Scientist: A proline, set between an aspartate and a serine in an N-terminal loop, marks this site on the 4a-hydroxytetrahydrobiopterin dehydratase of Deinococcus. The binder is an antibody Fv.

The target is: MSYDPRMAYDPSRLLSDGDVQARKAPGWWGDDGRLWREYTFDTYKSGVEFAVKVAAQAEAQNHHPDILIGYRKVKVSYFTHDAGGITDLDIAGSAAVNALYGE

The starting design is: VH: EVQLVQSGAEVKKPGESLNISCKASGYTFTKHLLAWVRQLPGKGLEWMGIINPKNSKTRYSPSFQGQVTISADKSISTAYLQWRSLKASDSAVYYCARGPSDEDDDGLWGRGTLVTVSS VL: QSVLTQPPSVSGAPGQRVTISCAGSSSNSLGRYVVYWYQQLPGTAPKLLIYGNDKRPSGVPDRFSGSKSGTSASLAITGLQAEDEADYYCQSYDRSRGGHGVFGTGTKVTVL

Predicted complex (target, then binder):
């Protein structure tokens, strides 16, 4: 599912595991309350630059993933703290981060 | 039958503790978030907070953070709204309301619990 | 402090159309968050009229419709009937506080 800026976000609606599997962006993993993907890079620096872009987008959307910067890898993990699980905000986040990566 | 059954009306004095309940039936309690809503006499609706019954994670409106405690016991499909020390200004009707899910977006509200706090 | 502002009252004759606005007090109040509408008849619990900005649950007549544009939302009632006399609330989320719920100030609909 691509990020759609017109999509209505409902932080009070929990998604079942089946909905997460059906709706998560390509390359993302979804299980019991977490949604994540690890991205790879040719250099350490390009990974850090990507993480900065993810953080900037998170501030604009007021929905923040965990970002783990490893050697030429960046893991991005979404969870809706308000809901204690995965919501539409996390699904939208997965698509938006893919778009930053060029997918 | 799908319903939220709230505990009965309460008459209390300032300083007393109180625990009111909301029992779910006819659906899987842990698959929906559950919210509490206050309505002061003659006033509008106020969103108080929400709980995920599966893991007991809560989120409160800033106005209610620290004023009440929301909890759930998933073994009996029941959510609670609790005061340690009631104030006269807590006199209101309190509703529980179920959040939507993929299976049911029709909305579900309890009938309300009237709480009267007077000296 | 997030507030969803509704007109205190609106009125119409039977058969007419009325609309109820719901606007955030700042440009970020509604954002992309979903809007719900509730009807509260005197002495009763609220009832869901509209979810997902514009969707009606089973049993809600199609003369009720919702819409959302930018930072505001609207509920329209066409073919106004006496039983529509009630209080109406929008509900959404306050983006600045991680999405906690917020009700509108409420609108009394009077049928003339």
């Amino acid at each position: 599912m691509s990020y759609d800026p017109r999509m209505a976000y409902d932080p009070s609606r929990l998604l079942s595991d089946g909905d997460v599997q059906a709706r998560k962006a390509p390359g993302w993993w979804g299980d019991d309350g977490r949604l994540w993907r690890e991205y790879t890079f040719d250099t350490y620096k390009s990974g850090v630059e990507f993480a900065v872009k993810v953080a900037a987008q998170a501030e604009a959307q007021n929905h923040h993933p965990d970002i783990l910067i490893g050697y030429r890898k960046v893991k991005v993990s979404y969870f809706t703290h308000d809901a204690g699980g995965i919501t539409d905000l996390d699904i939208a986040g997965s698509a938006a981060v893919n778009a930053l990566y060029g997918e | 039958e799908v319903q939220l059954v709230q505990s009965g009306a309460e008459v209390k004095k300032p300083g007393e503790s109180l625990n009111i309940s909301c029992k779910a039936s006819g659906y899987t309690f842990t698959k929906h978030l559950l919210a509490w809503v206050r309505q002061l006499p003659g006033k509008g609706l106020e969103w108080m907070g929400i709980i995920n019954p599966k893991n007991s994670k809560t989120r409160y409106s800033p106005s209610f953070q620290g004023q009440v405690t929301i909890s759930a016991d998933k073994s009996i499909s029941t959510a609670y709204l609790q005061w340690r020390s009631l104030k006269a200004s807590d006199s209101a009707v309190y509703y529980c309301a179920r959040g939507p899910s993929d299976e049911d977006d029709d909305g579900l509200w309890g009938r309300g619990t009237l709480v009267t706090v007077s000296s | 402090q997030s507030v969803l502002t509704q007109p205190p009252s609106v009125s119409g004759a039977p058969g007419q159309r009325v609309t109820i606005s719901c606007a955030g007090s700042s440009s970020n109040s509604l954002g992309r968050y979903v809007v719900y509408w509730y009807q509260q008849l005197p002495g009763t619990a609220p009832k869901l009229l509209i979810y997902g900005n514009d969707k009606r649950p089973s049993g809600v007549p199609d003369r009720f419709s919702g819409s959302k544009s930018g930072t505001s939302a609207s509920l329209a009632i066409t073919g106004l009937q006496a039983e529509d006399e009630a209080d109406y609330y929008c509900q959404s989320y306050d983006r600045s506080r991680g999405g906690h719920g917020v009700f509108g100030t409420g609108t009394k609909v009077t049928v003339l």

Colleague: All structures here, and all verdicts on whether binding rises, falls or holds, are computed rather than measured. Numbering is sequential along each chain. Binder residues carry VH or VL, and the rest are the target's.

Scientist: How would you describe the impact of VL Tyr93→Phe/VL Gly99→His on binding?

Colleague: Positive, by prediction, and this variant becomes the baseline. The starting design has no reliable pose, but now both CDR-L3 rings lie against Pro11, and VL Phe93 also meets Ser12. Aromatic rings often suit proline, though neither substitution can take the credit alone.

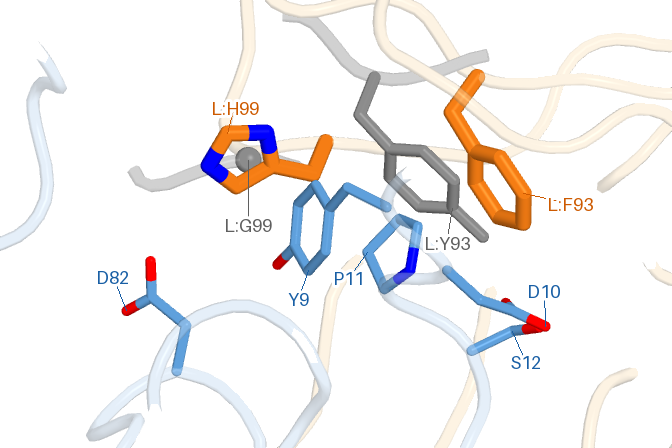
VL Tyr93→Phe/VL Gly99→His near Pro11 and Ser12, with old side chains gray, new ones orange and target residues blue. The close-ups each come from a single predicted structure, whose polar contacts are dashed; the text follows the consensus of the predictions, so the two can differ.

Scientist: How does VL Arg32→Pro/VL Arg95→Tyr stack up against the baseline?

Colleague: Roughly level in predicted binding, so the baseline stays. VL Pro32 keeps the backbone hydrogen bond with Tyr9. Where VL Arg95 only grazes Asn62, the tyrosine hydrogen-bonds to Tyr3 and, through its backbone, Asn62. CDR-H3 gains contacts with Arg13, but VH losses at Pro11 and Ser12 may offset these gains.

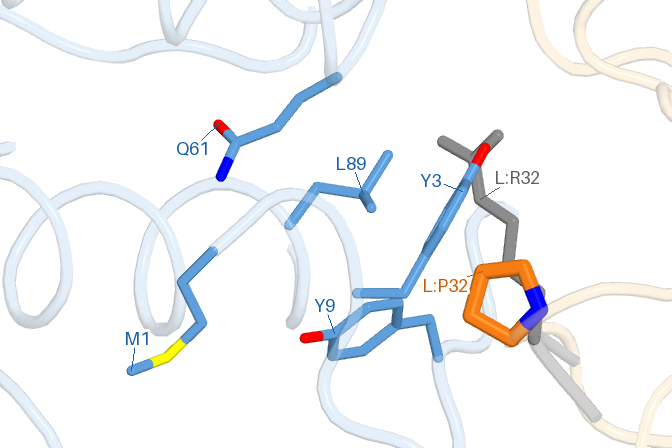
VL Arg32→Pro near Tyr3, Tyr9 and Gln61.

Scientist: Say what VH Arg59→Glu/VH Asp102→Met/VL Tyr33→Ile/VL Tyr36→Asn does to the interaction.

Colleague: It is predicted to loosen it greatly, leaving no credible pose. In the baseline, VH Arg59 hydrogen-bonds to the Pro11 backbone, VH Asp102 to Ser16 and VL Tyr36 to Asp10, while VL Tyr33 rests on Tyr9 and Pro11. Disturbing all these may be too much, and VH Glu59 might also repel nearby Asp82.

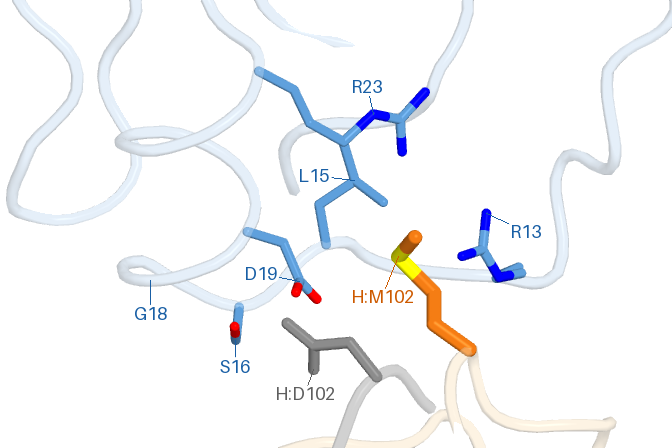
VH Asp102→Met near Arg13, Ser16 and Asp19.

Scientist: Should I prioritize VL Gly31→Ser/VL Arg32→Val when choosing binders to make?

Colleague: No particular reason, as computed binding is about the same. VL Ser31 adds only a faint touch on Met7. VL Val32 loses the arginine's packing against Tyr9 but keeps the backbone hydrogen bond, which suggests that packing is dispensable.

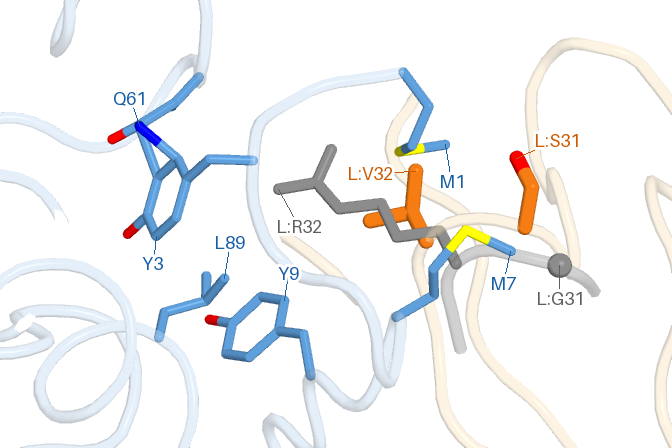
VL Gly31→Ser/VL Arg32→Val near Met7 and Tyr9.

Scientist: What impact does VH Lys57→Asn/VH Pro100→Tyr have?

Colleague: A negative one, the predictions say. In the baseline, VH Lys57 merely brushes His81 and Asp82, as VH Pro100 does Arg13. The variant has no dependable pose, and such slight contacts don't explain why.

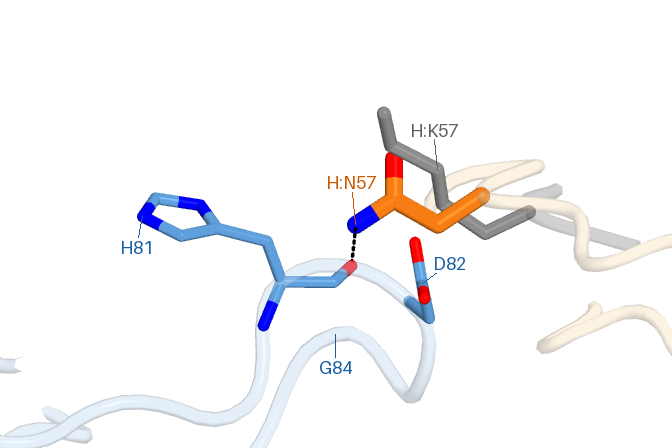
VH Lys57→Asn near His81, Asp82 and Gly84.

Scientist: How does VH Lys57→Leu/VL Tyr33→Phe compare with the baseline?

Colleague: About level, as modelled, and it isn't kept. VH Leu57 stays peripheral, skimming His81 and Gly84. VL Phe33 loses Tyr9 but still covers Pro11, so the hydroxyl seems unnecessary here.

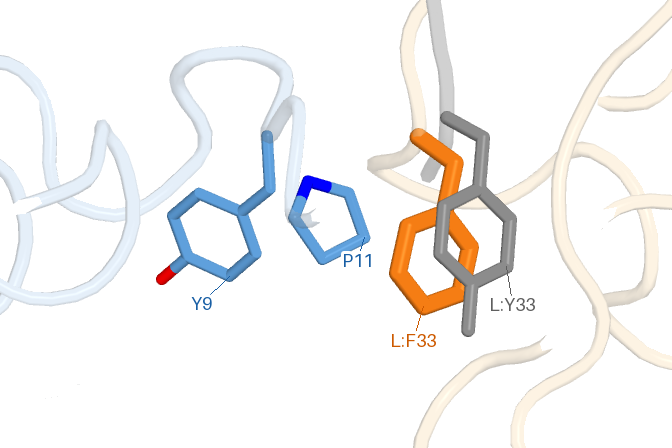
VL Tyr33→Phe beside Tyr9 and Pro11.

Scientist: What does VL Phe93→Arg/VL Arg95→Tyr do to the interaction?

Colleague: It is expected to loosen it, and the pose becomes uncertain. VL Tyr95 is tolerated alongside VL Pro32, so suspicion falls on VL Arg93, which replaces the ring against Pro11 and Ser12 with a flexible, charged chain.

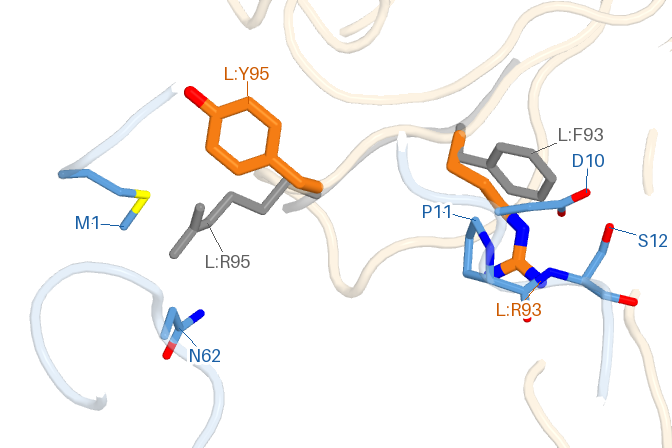
VL Phe93→Arg/VL Arg95→Tyr laid onto the baseline pose, near Pro11, Ser12 and Asn62.

Scientist: Should I prioritize VH Leu33→Tyr/VH Asp102→Leu/VL Phe93→Tyr/VL Arg95→Phe?

Colleague: No, predicted binding falls, and no convincing pose emerges. VH Leu33 fits against Ser12 and Leu14 in the baseline, where tyrosine may be too bulky, and VL Tyr93 returns a hydroxyl to the ring by Pro11. The effects can't be separated from those of the other substitutions.

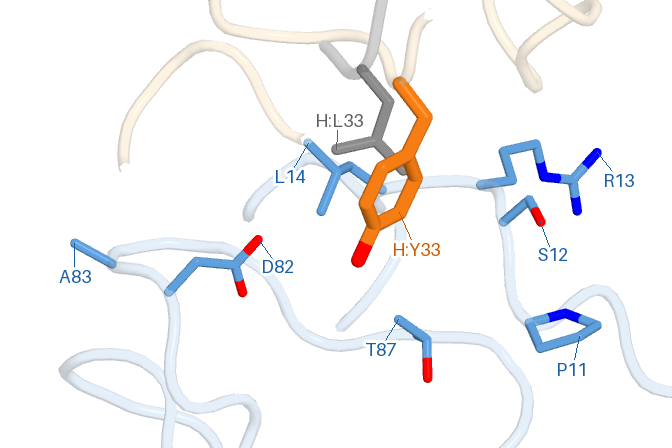
VH Leu33→Tyr near Ser12, Leu14 and Ala83.

Scientist: How would you describe the effect of VH Ser101→Asp/VL Arg95→His?

Colleague: Negligible, by prediction, so the baseline stands. VH Asp101 loses the serine's light touch on Arg13 and forms no steady salt bridge in return. VL His95 hydrogen-bonds to Asn62 through its backbone, and VL Arg32 gains contact with Gln61, without evident benefit.

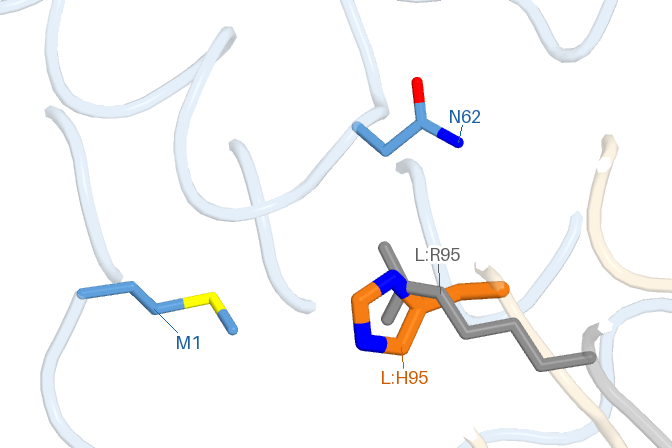
VL Arg95→His near Met1 and Asn62.

Scientist: How does VH Lys57→Ile/VH Pro100→Ile/VH Asp102→Leu/VL Val34→Asp stack up?

Colleague: Far ahead in predicted binding, and it becomes the baseline. VH Ile57 settles on Gly84 and VH Ile100 on Arg13, where their predecessors hardly reach the target. VH Leu102 gives up a hydrogen bond to Ser16, but removes a negative charge beside Asp19 and lies against Arg13, Leu15, Asp19 and Arg23. The arginines' hydrocarbon stems plausibly suit such aliphatic partners.

VL Asp34 keeps the valine's contacts from Ala8 to Asp10 and adds a hydrogen bond to the Tyr9 backbone, despite the like charge of Asp10. The pose also shifts: VH Arg59 trades its Pro11 bond for a salt bridge with Asp82, and VL Arg32 loses its backbone bond with Tyr9. The credit belongs to the set, especially as VH Leu102 also appears in a losing variant.

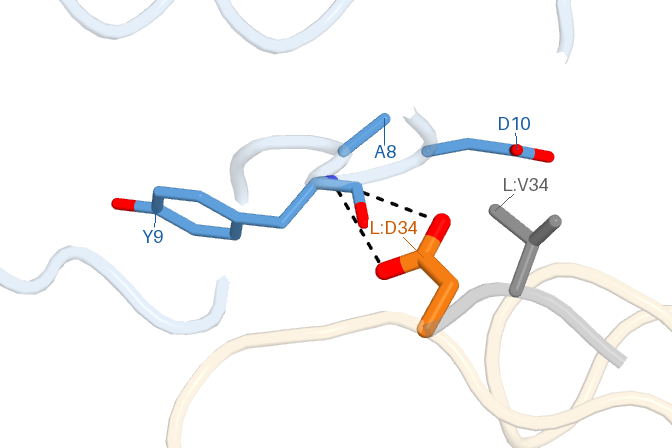
VL Val34→Asp beside Ala8, Tyr9 and Asp10.

Scientist: Say what VL Gly31→Met/VL Arg95→Gly does to the interaction.

Colleague: It tightens the modelled interaction, and both substitutions join the baseline. VL Met31 only grazes Tyr3, and VL Gly95 keeps the backbone bond to Asn62 that the arginine makes in the shifted pose. The gain may be indirect: VL His99 acquires a hydrogen bond to Asp82, while VL Arg32 exchanges its packing for one to the Ala60 backbone.

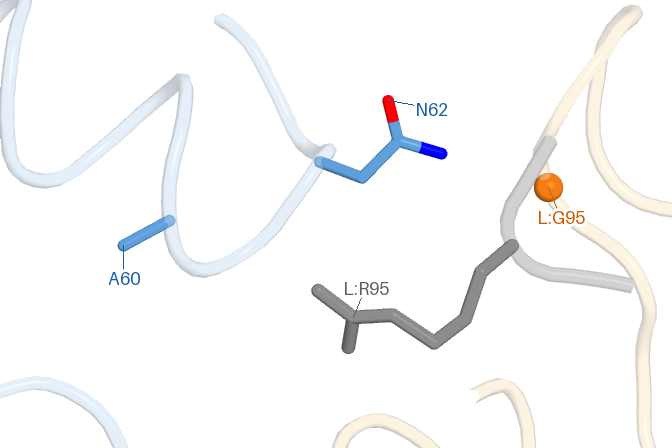
VL Arg95→Gly near Ala60 and Asn62.

Scientist: Is VH Arg59→Ile/VH Ser101→Asp/VL Arg32→Ile/VL Gly98→His one to prioritize?

Colleague: No, computed binding falls sharply. VH Ile59 still touches Asp82 but cannot form the salt bridge, and VL Ile32 meets Tyr9 and Gln61 instead of bonding to Ala60. VH Asp101 makes no steady contact, and packing on Gly84 and Arg23 disappears elsewhere. A new hydrogen bond from VL His98 to Asp82 apparently can't compensate.

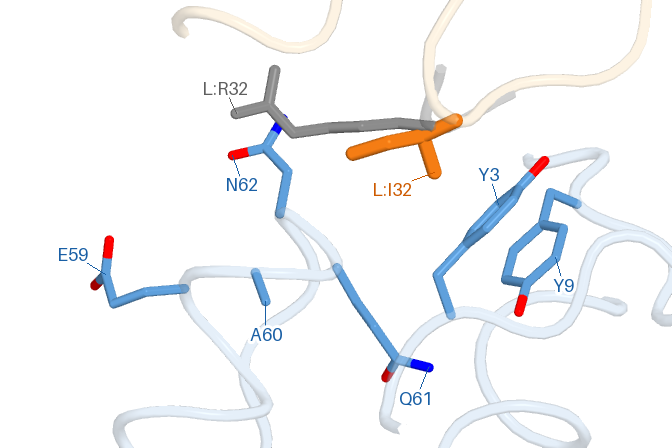
VL Arg32→Ile near Tyr9, Ala60 and Gln61.

Scientist: What is the impact of VH Leu33→Ile/VH Ile57→Val/VH Glu103→Gln/VL Phe93→Asn?

Colleague: Strongly negative in the predictions, with no trustworthy pose. VL Asn93 removes the ring from Pro11 and Ser12, while VH Ile33 and VH Val57 reshape side chains that meet Leu14 and Gly84 respectively. Lost packing may outweigh any relief from removing the charge of VH Glu103 near Asp19.

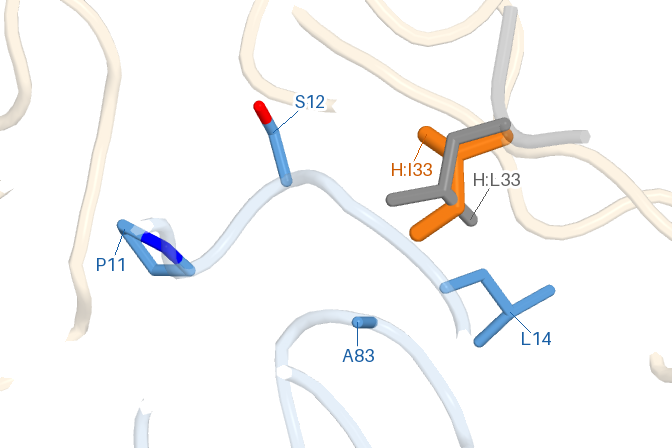
VH Leu33→Ile laid onto the baseline pose, near Ser12, Leu14 and Ala83.

Scientist: Where does VL Asp34→Val/VL Gly95→Ser stand against the baseline?

Colleague: Far behind, as predicted. VL Val34 keeps the packing and escapes the like charge of Asp10, but loses the side-chain bond to the Tyr9 backbone. VL Ser95 bonds to Asn62 through its side chain instead of its backbone. Meanwhile VL His99 loses hydrogen bonds to Asn62 and Asp82, and VL Tyr33 leaves Leu89. Either substitution could be responsible.

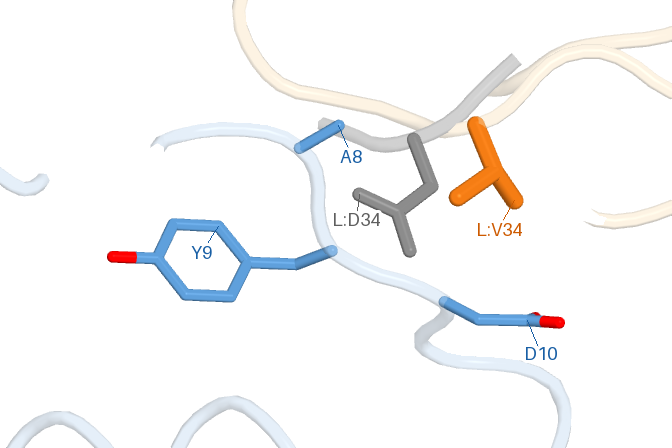
VL Asp34→Val beside Ala8, Tyr9 and Asp10.

Scientist: What does VH Ile50→Leu/VL Tyr51→Ile do to the interaction?

Colleague: Nothing notable; the predicted interaction holds and the baseline stays. VH Leu50 skims Ser12 and Asp82 as the isoleucine does, and the framework residue VL Ile51 loses only a faint contact with Arg13. New hydrogen bonds from VH Arg59 to Pro11 and Ser12 bring no clear advantage.

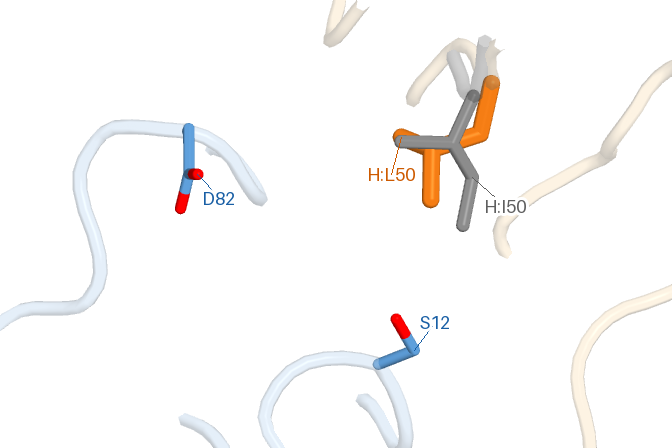
VH Ile50→Leu near Ser12 and Asp82.

Scientist: Which design comes out best overall?

Colleague: The one carrying VH Lys57→Ile/VH Pro100→Ile/VH Asp102→Leu and VL Gly31→Met/VL Val34→Asp/VL Tyr93→Phe/VL Arg95→Gly/VL Gly99→His. It is predicted to bind far better than the start, with a confidently modelled interface.

Its sequence is: VH: EVQLVQSGAEVKKPGESLNISCKASGYTFTKHLLAWVRQLPGKGLEWMGIINPKNSITRYSPSFQGQVTISADKSISTAYLQWRSLKASDSAVYYCARGISLEDDDGLWGRGTLVTVSS VL: QSVLTQPPSVSGAPGQRVTISCAGSSSNSLMRYDVYWYQQLPGTAPKLLIYGNDKRPSGVPDRFSGSKSGTSASLAITGLQAEDEADYYCQSFDGSRGHHGVFGTGTKVTVL

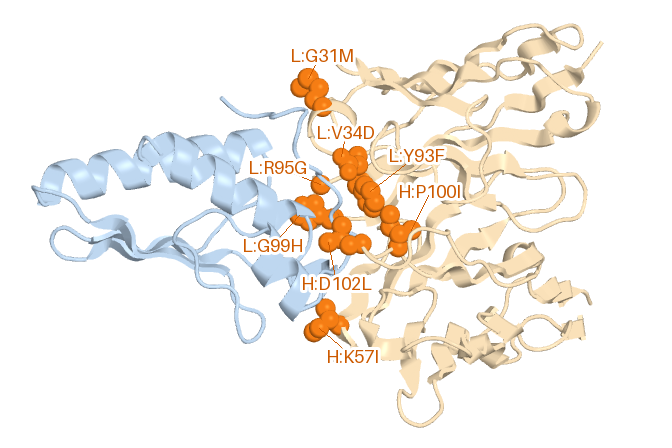
The final complex, with the target pale blue, the binder pale orange and side chains that differ from the start as orange spheres.

Scientist: So what does this target want from a binder?

Colleague: The predictions favor rings around Pro11, supplied by VL Phe93, VL His99 and VL Tyr33. They favor aliphatic side chains in VH, with VH Leu33 on Leu14, VH Ile57 on Gly84, and VH Ile100 and VH Leu102 along Arg13. The preferred polar pairings are VL Asp34 with the Tyr9 backbone, VL Tyr36 with Asp10, and VH Arg59 and VL His99 with Asp82, with the small VL Gly95 beside Asn62.

They disfavor variants that put a polar side chain in place of VL Phe93, remove the charge of VH Arg59, reshape VH Leu33, or replace VL Asp34 and VL Gly95 together. Because the substitutions come in groups, each preference at a single position remains an inference.